Student: How does a nanobody hold a site where greasy methionines and aromatic rings lie beside charged arginines and lysine? That is the problem posed by this TfoX N-terminal domain-containing protein from Cellulomonas.

Target sequence: MVDEVLVGRVRELVGARVPVEERRMFGGVAFLVGGHMAVGVSGKQGGLMVRVPPEETPSLLAEPGTRPFEMRGRGLAGWLLVEPGAVADDDELDRWVDAGVAHARSLPPKE

Starting nanobody: QVQLVESGGGLVQPGRSLRLSCAASGYIFSDDVMAWYRQAPGKQRELVASILLLVFTKYADSVKGRFTISRDNGKNTVYLQMNSLKPEDTAVYYCNVIDRDYWGQGTQVTVSS

Co-folded model of the target and the binder:
């Protein structure tokens, strides 16, 4: 079950910054910026999914409340899960959303 | 540009298995949603399976438990493992990159009793 309160908080923060496409799929909600997924809310794994530069992933995992985005033994460099407790504070949620949006905007156009 | 080429189709008896492959030329992003669609004669094209981030999958109800979509670590090849095939699975199967409107030419799967 996806955390709809967190989804609403994320929606408000991303929408205030940039044009965003919100897409509900795969048991969660993805927020796309420029065709790239920037952040998401996972129902199954919980918390905030954040897209980060792959080379920065190890240092970001040292932050409190983060863990690798993994499924069935497969890790995805460039993606983090941030626990719900770590984004309970609006300033912390805003910081992580900023990071995901900034990285997504830095990526080459899909076309 | 992305070009997609499906392969692995054929004529098989009910209950048998086939594995379809979709080879992409060009760049596919890790957050591209790759999908298999199928179209039977006289019917509309329908979604069969999709995959996001190599691990998140979605299936049509008619194929759940029988079909498995997967994607290579290199993200340029998508597979559809089709087990326990039924005559109703007969169709042309197409590979697609959702939201970027790239389609393959299709591969025919025929399941004949």
């Amino acid at each position: 079950m996806v955390d709809e309160v967190l989804v609403g908080r994320v929606r408000e923060l991303v929408g205030a910054r940039v044009p965003v496409e919100e897409r509900r799929m795969f048991g969660g909600v993805a927020f796309l910026v420029g065709g790239h997924m920037a952040v998401g809310v996972s129902g199954k794994q919980g918390g905030l999914m954040v897209r980060v530069p792959p080379e920065e992933t190890p240092s970001l995992l040292a932050e409190p409340g983060t863990r690798p985005f993994e499924m069935r033994g497969r890790g995805l460099a460039g993606w983090l899960l941030v626990e719900p407790g770590a984004v309970a504070d609006d300033d912390e949620l805003d910081r992580w959303v900023d990071a995901g949006v900034a990285h997504a905007r830095s990526l080459p156009p899909k076309e | 540009q992305v070009q997609l080429v499906e392969s692995g189709g054929g004529l098989v008896q009910p209950g048998r298995s086939l594995r379809l492959s979709c080879a992409a030329s060009g760049y596919i992003f890790s957050d591209d949603v790759m999908a298999w669609y199928r179209q039977a004669p006289g019917k509309q094209r329908e979604l069969v399976a999709s995959i996001l981030l190599l691990v998140f999958t979605k299936y049509a109800d008619s194929v759940k438990g029988r079909f498995t979509i997967s994607r290579d670590n290199g993200k340029n090849t998508v597979y559809l493992q089709m087990n326990s095939l039924k005559p109703e699975d007969t169709a042309v199967y197409y590979c697609n990159v959702i939201d970027r409107d790239y389609w393959g030419q299709g591969t025919q799967v025929t399941v004949s009793s």

Tutor: It has to bury nonpolar surface without stranding charges. The structures here are model-generated, and the binding effects are predicted from them. Numbering runs sequentially along each chain, without an antibody scheme.

Student: Take L52M in the binder's CDR2, where leucine rests against target M25 and F26.

Tutor: It is predicted to boost binding greatly and becomes the running best. Methionine keeps both partners, while binder F29 gains target P108, S30 hydrogen-bonds to target W79, and L53 reaches target L76. Its flexibility may let the loops settle better.

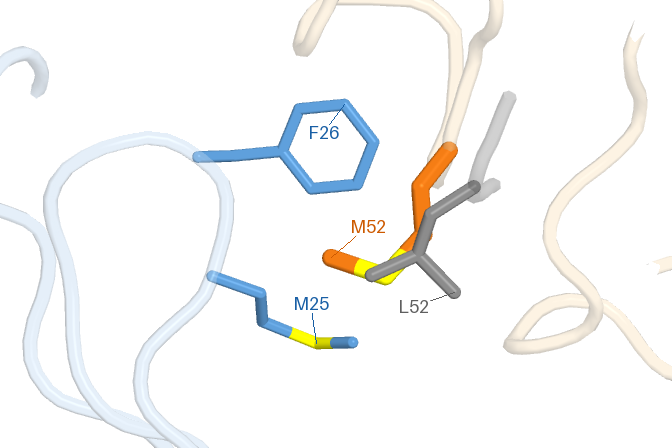
L52M beside target M25 and F26, with the old side chain gray, the new one orange and target residues blue. Throughout, dashed lines are the polar contacts of just the one model drawn; the text counts only contacts that most of the models share.

Student: What about F29S, S30E and D31E in CDR1? F29 touches target H36, P108 and K110, and S30 bonds to target W79. D31 hydrogen-bonds to the target's M37 backbone and forms salt bridges with R51 and K110.

Tutor: Together they are predicted to diminish binding sharply, and no reliable bound arrangement emerges. Losing the ring or crowding in longer acids could be responsible.

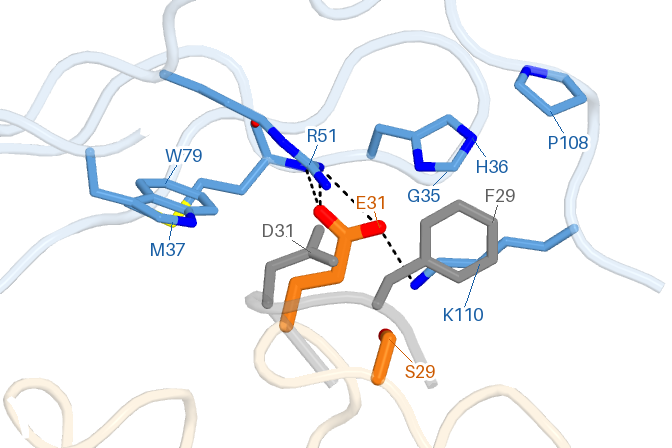
D31E and F29S near target H36, M37, R51 and K110.

Student: And F56I? That CDR2 ring lies against target F26, Q45, M49 and F69.

Tutor: This is predicted to diminish binding severely, leaving the complex uncertain. Isoleucine probably cannot span the patch as a flat ring does.

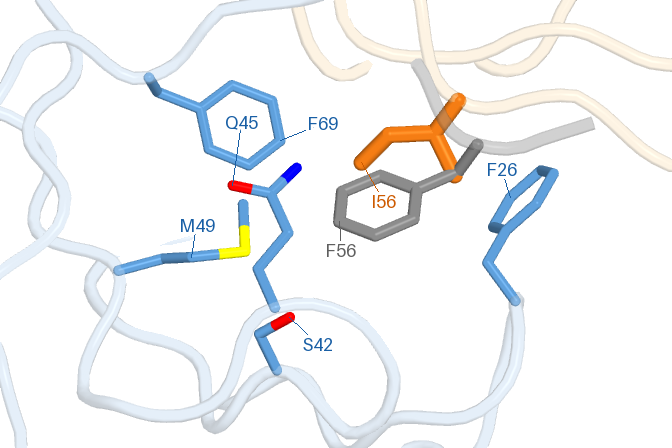
F56I with target F26, Q45, M49 and F69.

Student: Suppose we combine D31Y, L53Q and R100L. D31 pairs with target R51 and K110, L53 nestles among target M37, F69, L76 and W79, and R100 in CDR3 leans on target K110.

Tutor: The mutant is predicted to diminish binding greatly, with no trustworthy placement. It removes charges and makes a greasy position polar, so the blame is hard to assign.

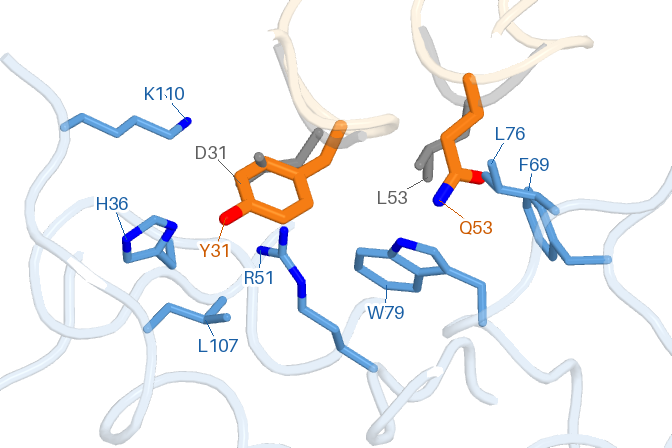
D31Y and L53Q laid onto the earlier design's pose, near target R51, F69, W79 and K110.

Student: In CDR3, D99 forms a salt bridge with target R23. What does D99Q do?

Tutor: It is predicted to diminish binding steeply, and the docking becomes unreliable. A neutral amide cannot balance arginine's charge, which suggests the pairing matters.

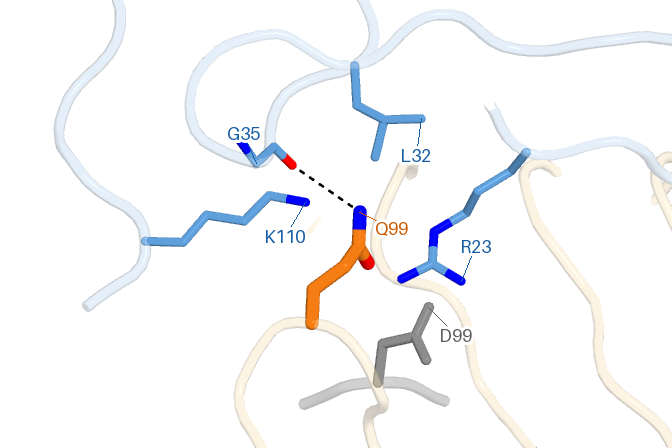
D99Q near target R23 and K110.

Student: How about D31T alone, at the aspartate linking target R51, K110 and the M37 backbone?

Tutor: That replacement is predicted to diminish binding heavily, with no clear pose. Threonine can hydrogen-bond, but these basic neighbours presumably need an acid.

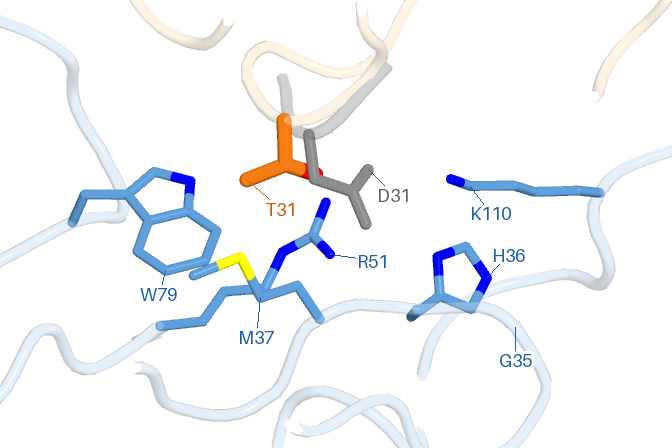
D31T laid onto the earlier design's pose, beside target M37, R51 and K110.

Student: L53I changes an isomer within the cluster of target M37, F69, L76 and W79. Does that register?

Tutor: Yes, it is predicted to diminish binding. Isoleucine loses target L76, and binder V33, M52 and F56 all leave target F26, though D31 gains hydrogen bonds. Branching nearer the backbone may shift the loop.

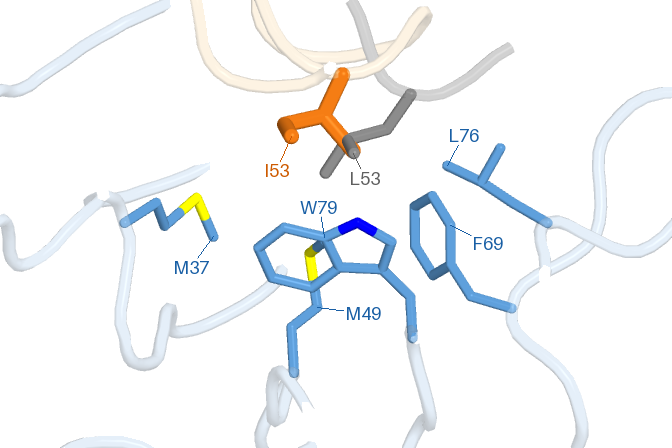
L53I among target M37, F69, L76 and W79.

Student: And L53Q by itself, in that same cluster?

Tutor: Glutamine is predicted to diminish binding drastically, and no convincing complex forms in the model. Burying an amide among these mostly nonpolar groups is probably costly.

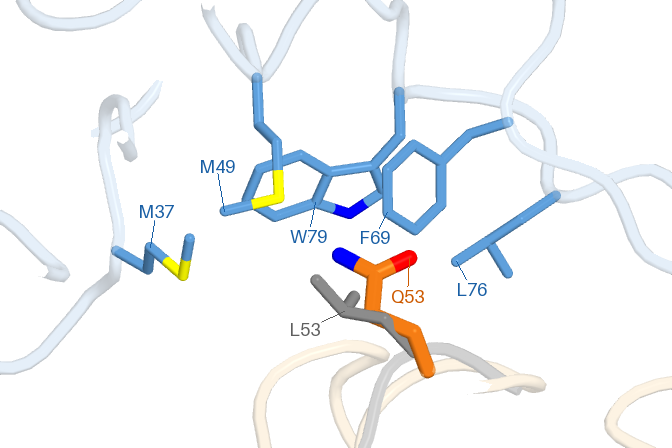
L53Q laid onto the earlier design's pose, among target M37, F69, L76 and W79.

Student: Consider V33L, L53F and F56W. V33 in CDR1 touches target F26, L53 fills its cluster, and F56 covers target F26, Q45, M49 and F69.

Tutor: Enlarging all three is predicted to diminish binding. L33 only grazes the target, F53 trades target F69 and L76 for M71, and W56 trades target Q45 for M37. Binder S30 also loses its hydrogen bond. The combined bulk may spoil the fit.

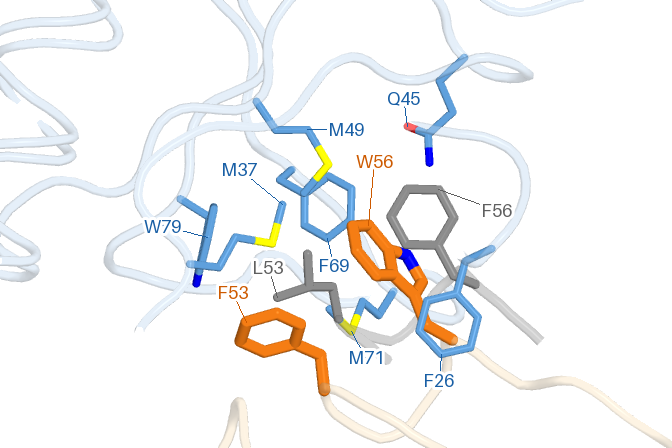
F56W and L53F near target F26, M37, F69, M71 and W79.

Student: What of F29W, where phenylalanine meets target H36, P108 and K110?

Tutor: Tryptophan is predicted to boost binding, so it joins M52 in the running best. It keeps those partners and adds target L107, plausibly because the broader ring covers more of that loop.

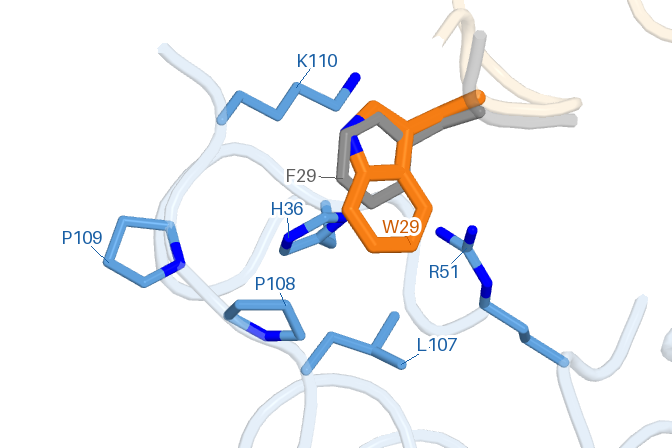
F29W against target H36, L107, P108 and K110.

Student: Now D31E, D99L and Y102F. D31 holds target R51, K110 and the M37 backbone, D99 pairs with target R23, and Y102 in CDR3 hydrogen-bonds to the target's E111 backbone.

Tutor: The set is predicted to diminish binding. E31 keeps its salt bridges but loses the backbone bond, L99 merely lies against target R23, and F102 has no lasting contact. Any of these polar losses could contribute.

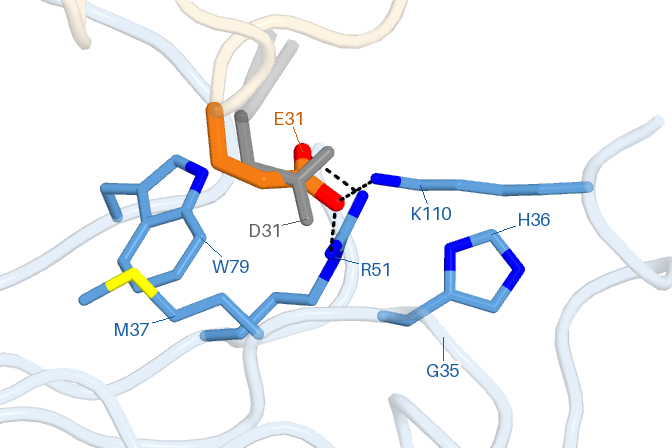
D31E beside target M37, R51 and K110.

Student: What happens with Y27I, M52W and L54I? Y27 in CDR1 has no persistent target contact, M52 touches target M25 and F26, and L54 in CDR2 touches target M71 and L76.

Tutor: They are predicted to boost binding, and all three enter the running best. W52 adds target A30, M37 and M49, I54 keeps only target L76, and I27 stays clear. Binder framework residue D72 gains a salt bridge with target R74. Fuller packing at 52 is a plausible cause, but this mutant cannot separate the replacements.

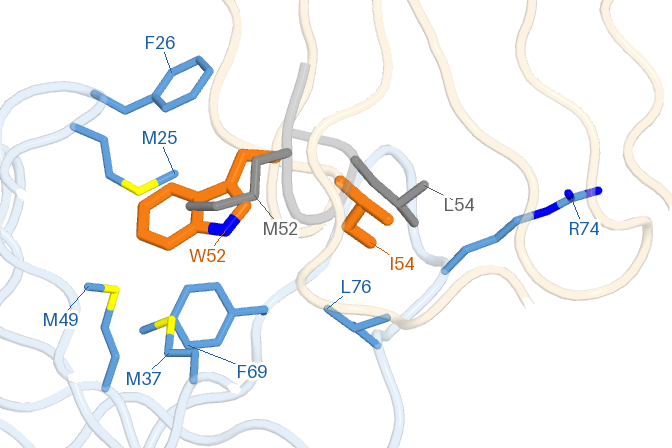
M52W and L54I with target M25, F26, M37, M49 and L76.

Student: V55 in CDR2 now sits against target F69 and E70. What about V55G?

Tutor: Removing the side chain is predicted to diminish binding greatly, leaving no dependable pose. Glycine gives up that packing and may loosen the loop.

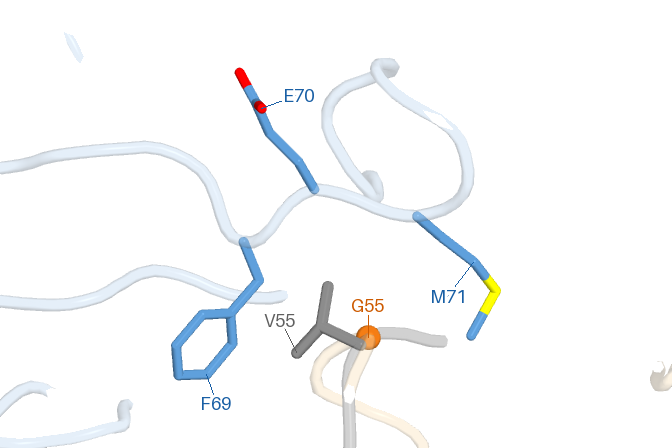
V55G near target F69, E70 and M71.

Student: Then L53A, V55L and T57S? L53 occupies its cluster, V55 meets target F69 and E70, and T57 just brushes target F26.

Tutor: This CDR2 combination is predicted to diminish binding sharply. A53 only skims target L76, L55 touches target F69 and R74, and S57 remains marginal. Binder W52, I54 and F56 shed contacts too. A cavity at 53 would fit that position's sensitivity, though it is not isolated here.

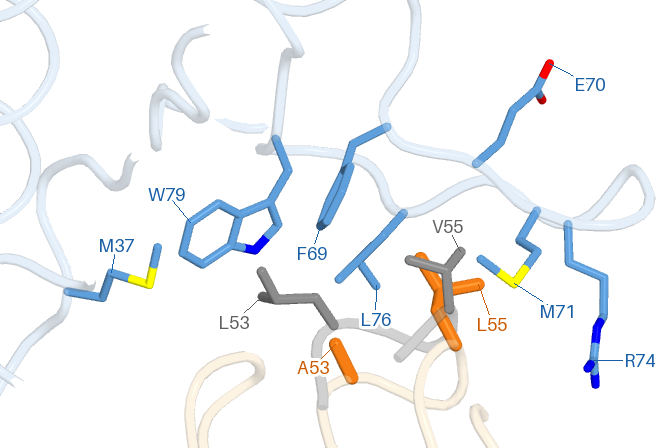
V55L and L53A near target M37, F69, R74, L76 and W79.

Student: D31 still bridges target R51 and K110, bonds to the M37 backbone, and now touches W79. How does D31Q fare?

Tutor: It is predicted to diminish binding severely, with the placement unresolved. Glutamate can keep the salt bridges at similar length, so missing charge is the likely reason.

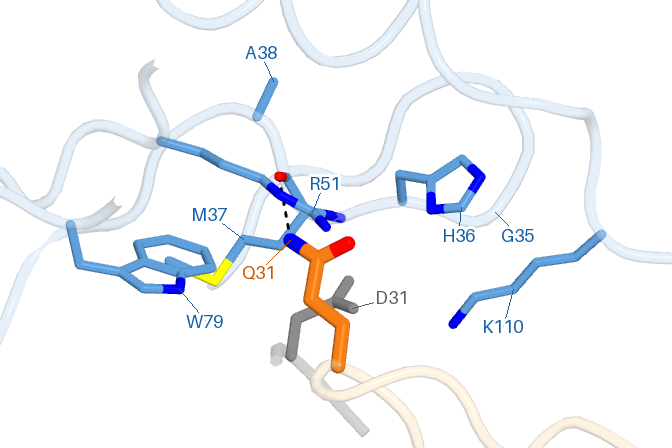
D31Q beside target M37, R51, W79 and K110.

Student: Take W29F, S30E and W52L. W29 covers target H36, L107, P108 and K110, S30 bonds to target W79, and W52 spans target M25, F26, A30, M37 and M49.

Tutor: The trio is predicted to diminish binding greatly. F29 loses target L107, and L52 loses target A30 and M49. E30 keeps the hydrogen bond and adds a salt bridge with target R51, which apparently cannot make up for the smaller side chains.

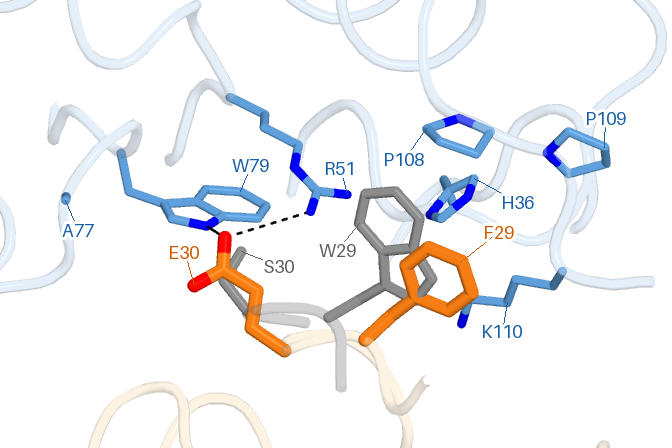
W29F and S30E near target H36, R51, W79 and P108.

Student: And W52L alone, on that patch around target M25, F26 and M37?

Tutor: Even alone it is predicted to diminish binding steeply. Leucine keeps only target M25 and M37, binder I54 and V55 lose contacts, and D72 loses its salt bridge. The large ring seems to fill the patch and position its neighbours.

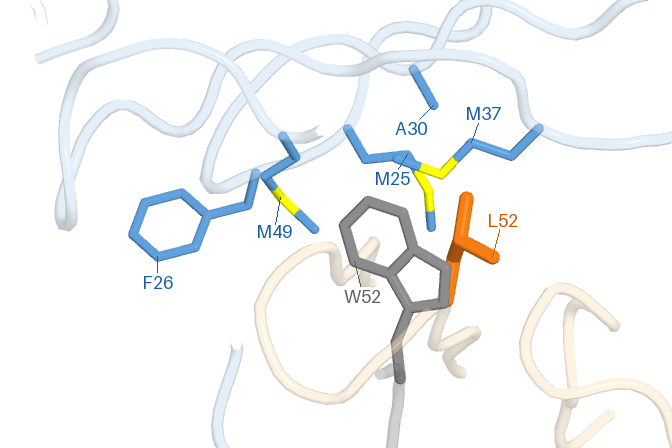
W52L with target M25, F26, A30, M37 and M49.

Student: What about S30E, I54T and F56P? S30 bonds to target W79, I54 touches target L76, and F56 contacts target F26, M49 and F69.

Tutor: These are predicted to diminish binding heavily. E30 still bonds to target W79, but T54 and P56 make only glancing contact around target R72. Losing the ring is a likely contributor, given F56I, and proline may also distort the loop.

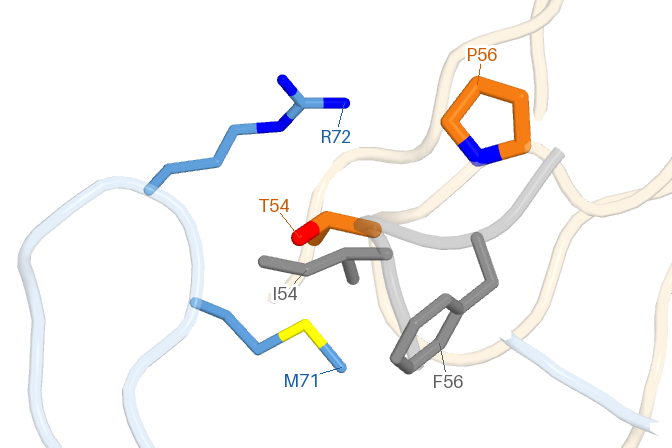
I54T and F56P near target M71 and R72, with the old binder laid onto the new pose.

Student: Which design is best overall?

Tutor: The one carrying Y27I, F29W, L52W and L54I. Its modelled interface is confident, and it is predicted to boost binding greatly over the start.

Final nanobody: QVQLVESGGGLVQPGRSLRLSCAASGIIWSDDVMAWYRQAPGKQRELVASIWLIVFTKYADSVKGRFTISRDNGKNTVYLQMNSLKPEDTAVYYCNVIDRDYWGQGTQVTVSS

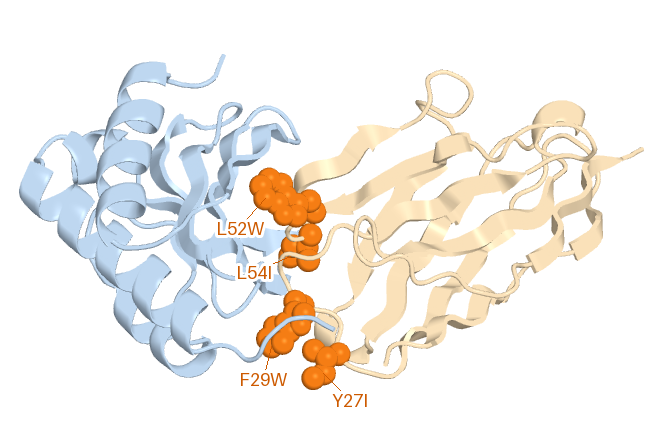
The whole final complex, with the target pale blue, the binder pale orange and side chains that differ from the start as orange spheres.

Student: So what does this target want from a binder?

Tutor: The predictions favor a closely fitted hydrophobic CDR2. That means tryptophan at 52 over target M25, F26, M37 and M49, leucine at 53 against target F69, L76 and W79, valine at 55, and phenylalanine at 56. In CDR1 they favor tryptophan at 29, reaching target L107 and P108. Aspartates answer the positive charges, with binder D31 facing target R51 and K110, and D99 facing target R23. They argue against neutralizing those acids, making 53 polar or changing its branching, shrinking 52, stripping 55 to glycine, or removing the ring at 56.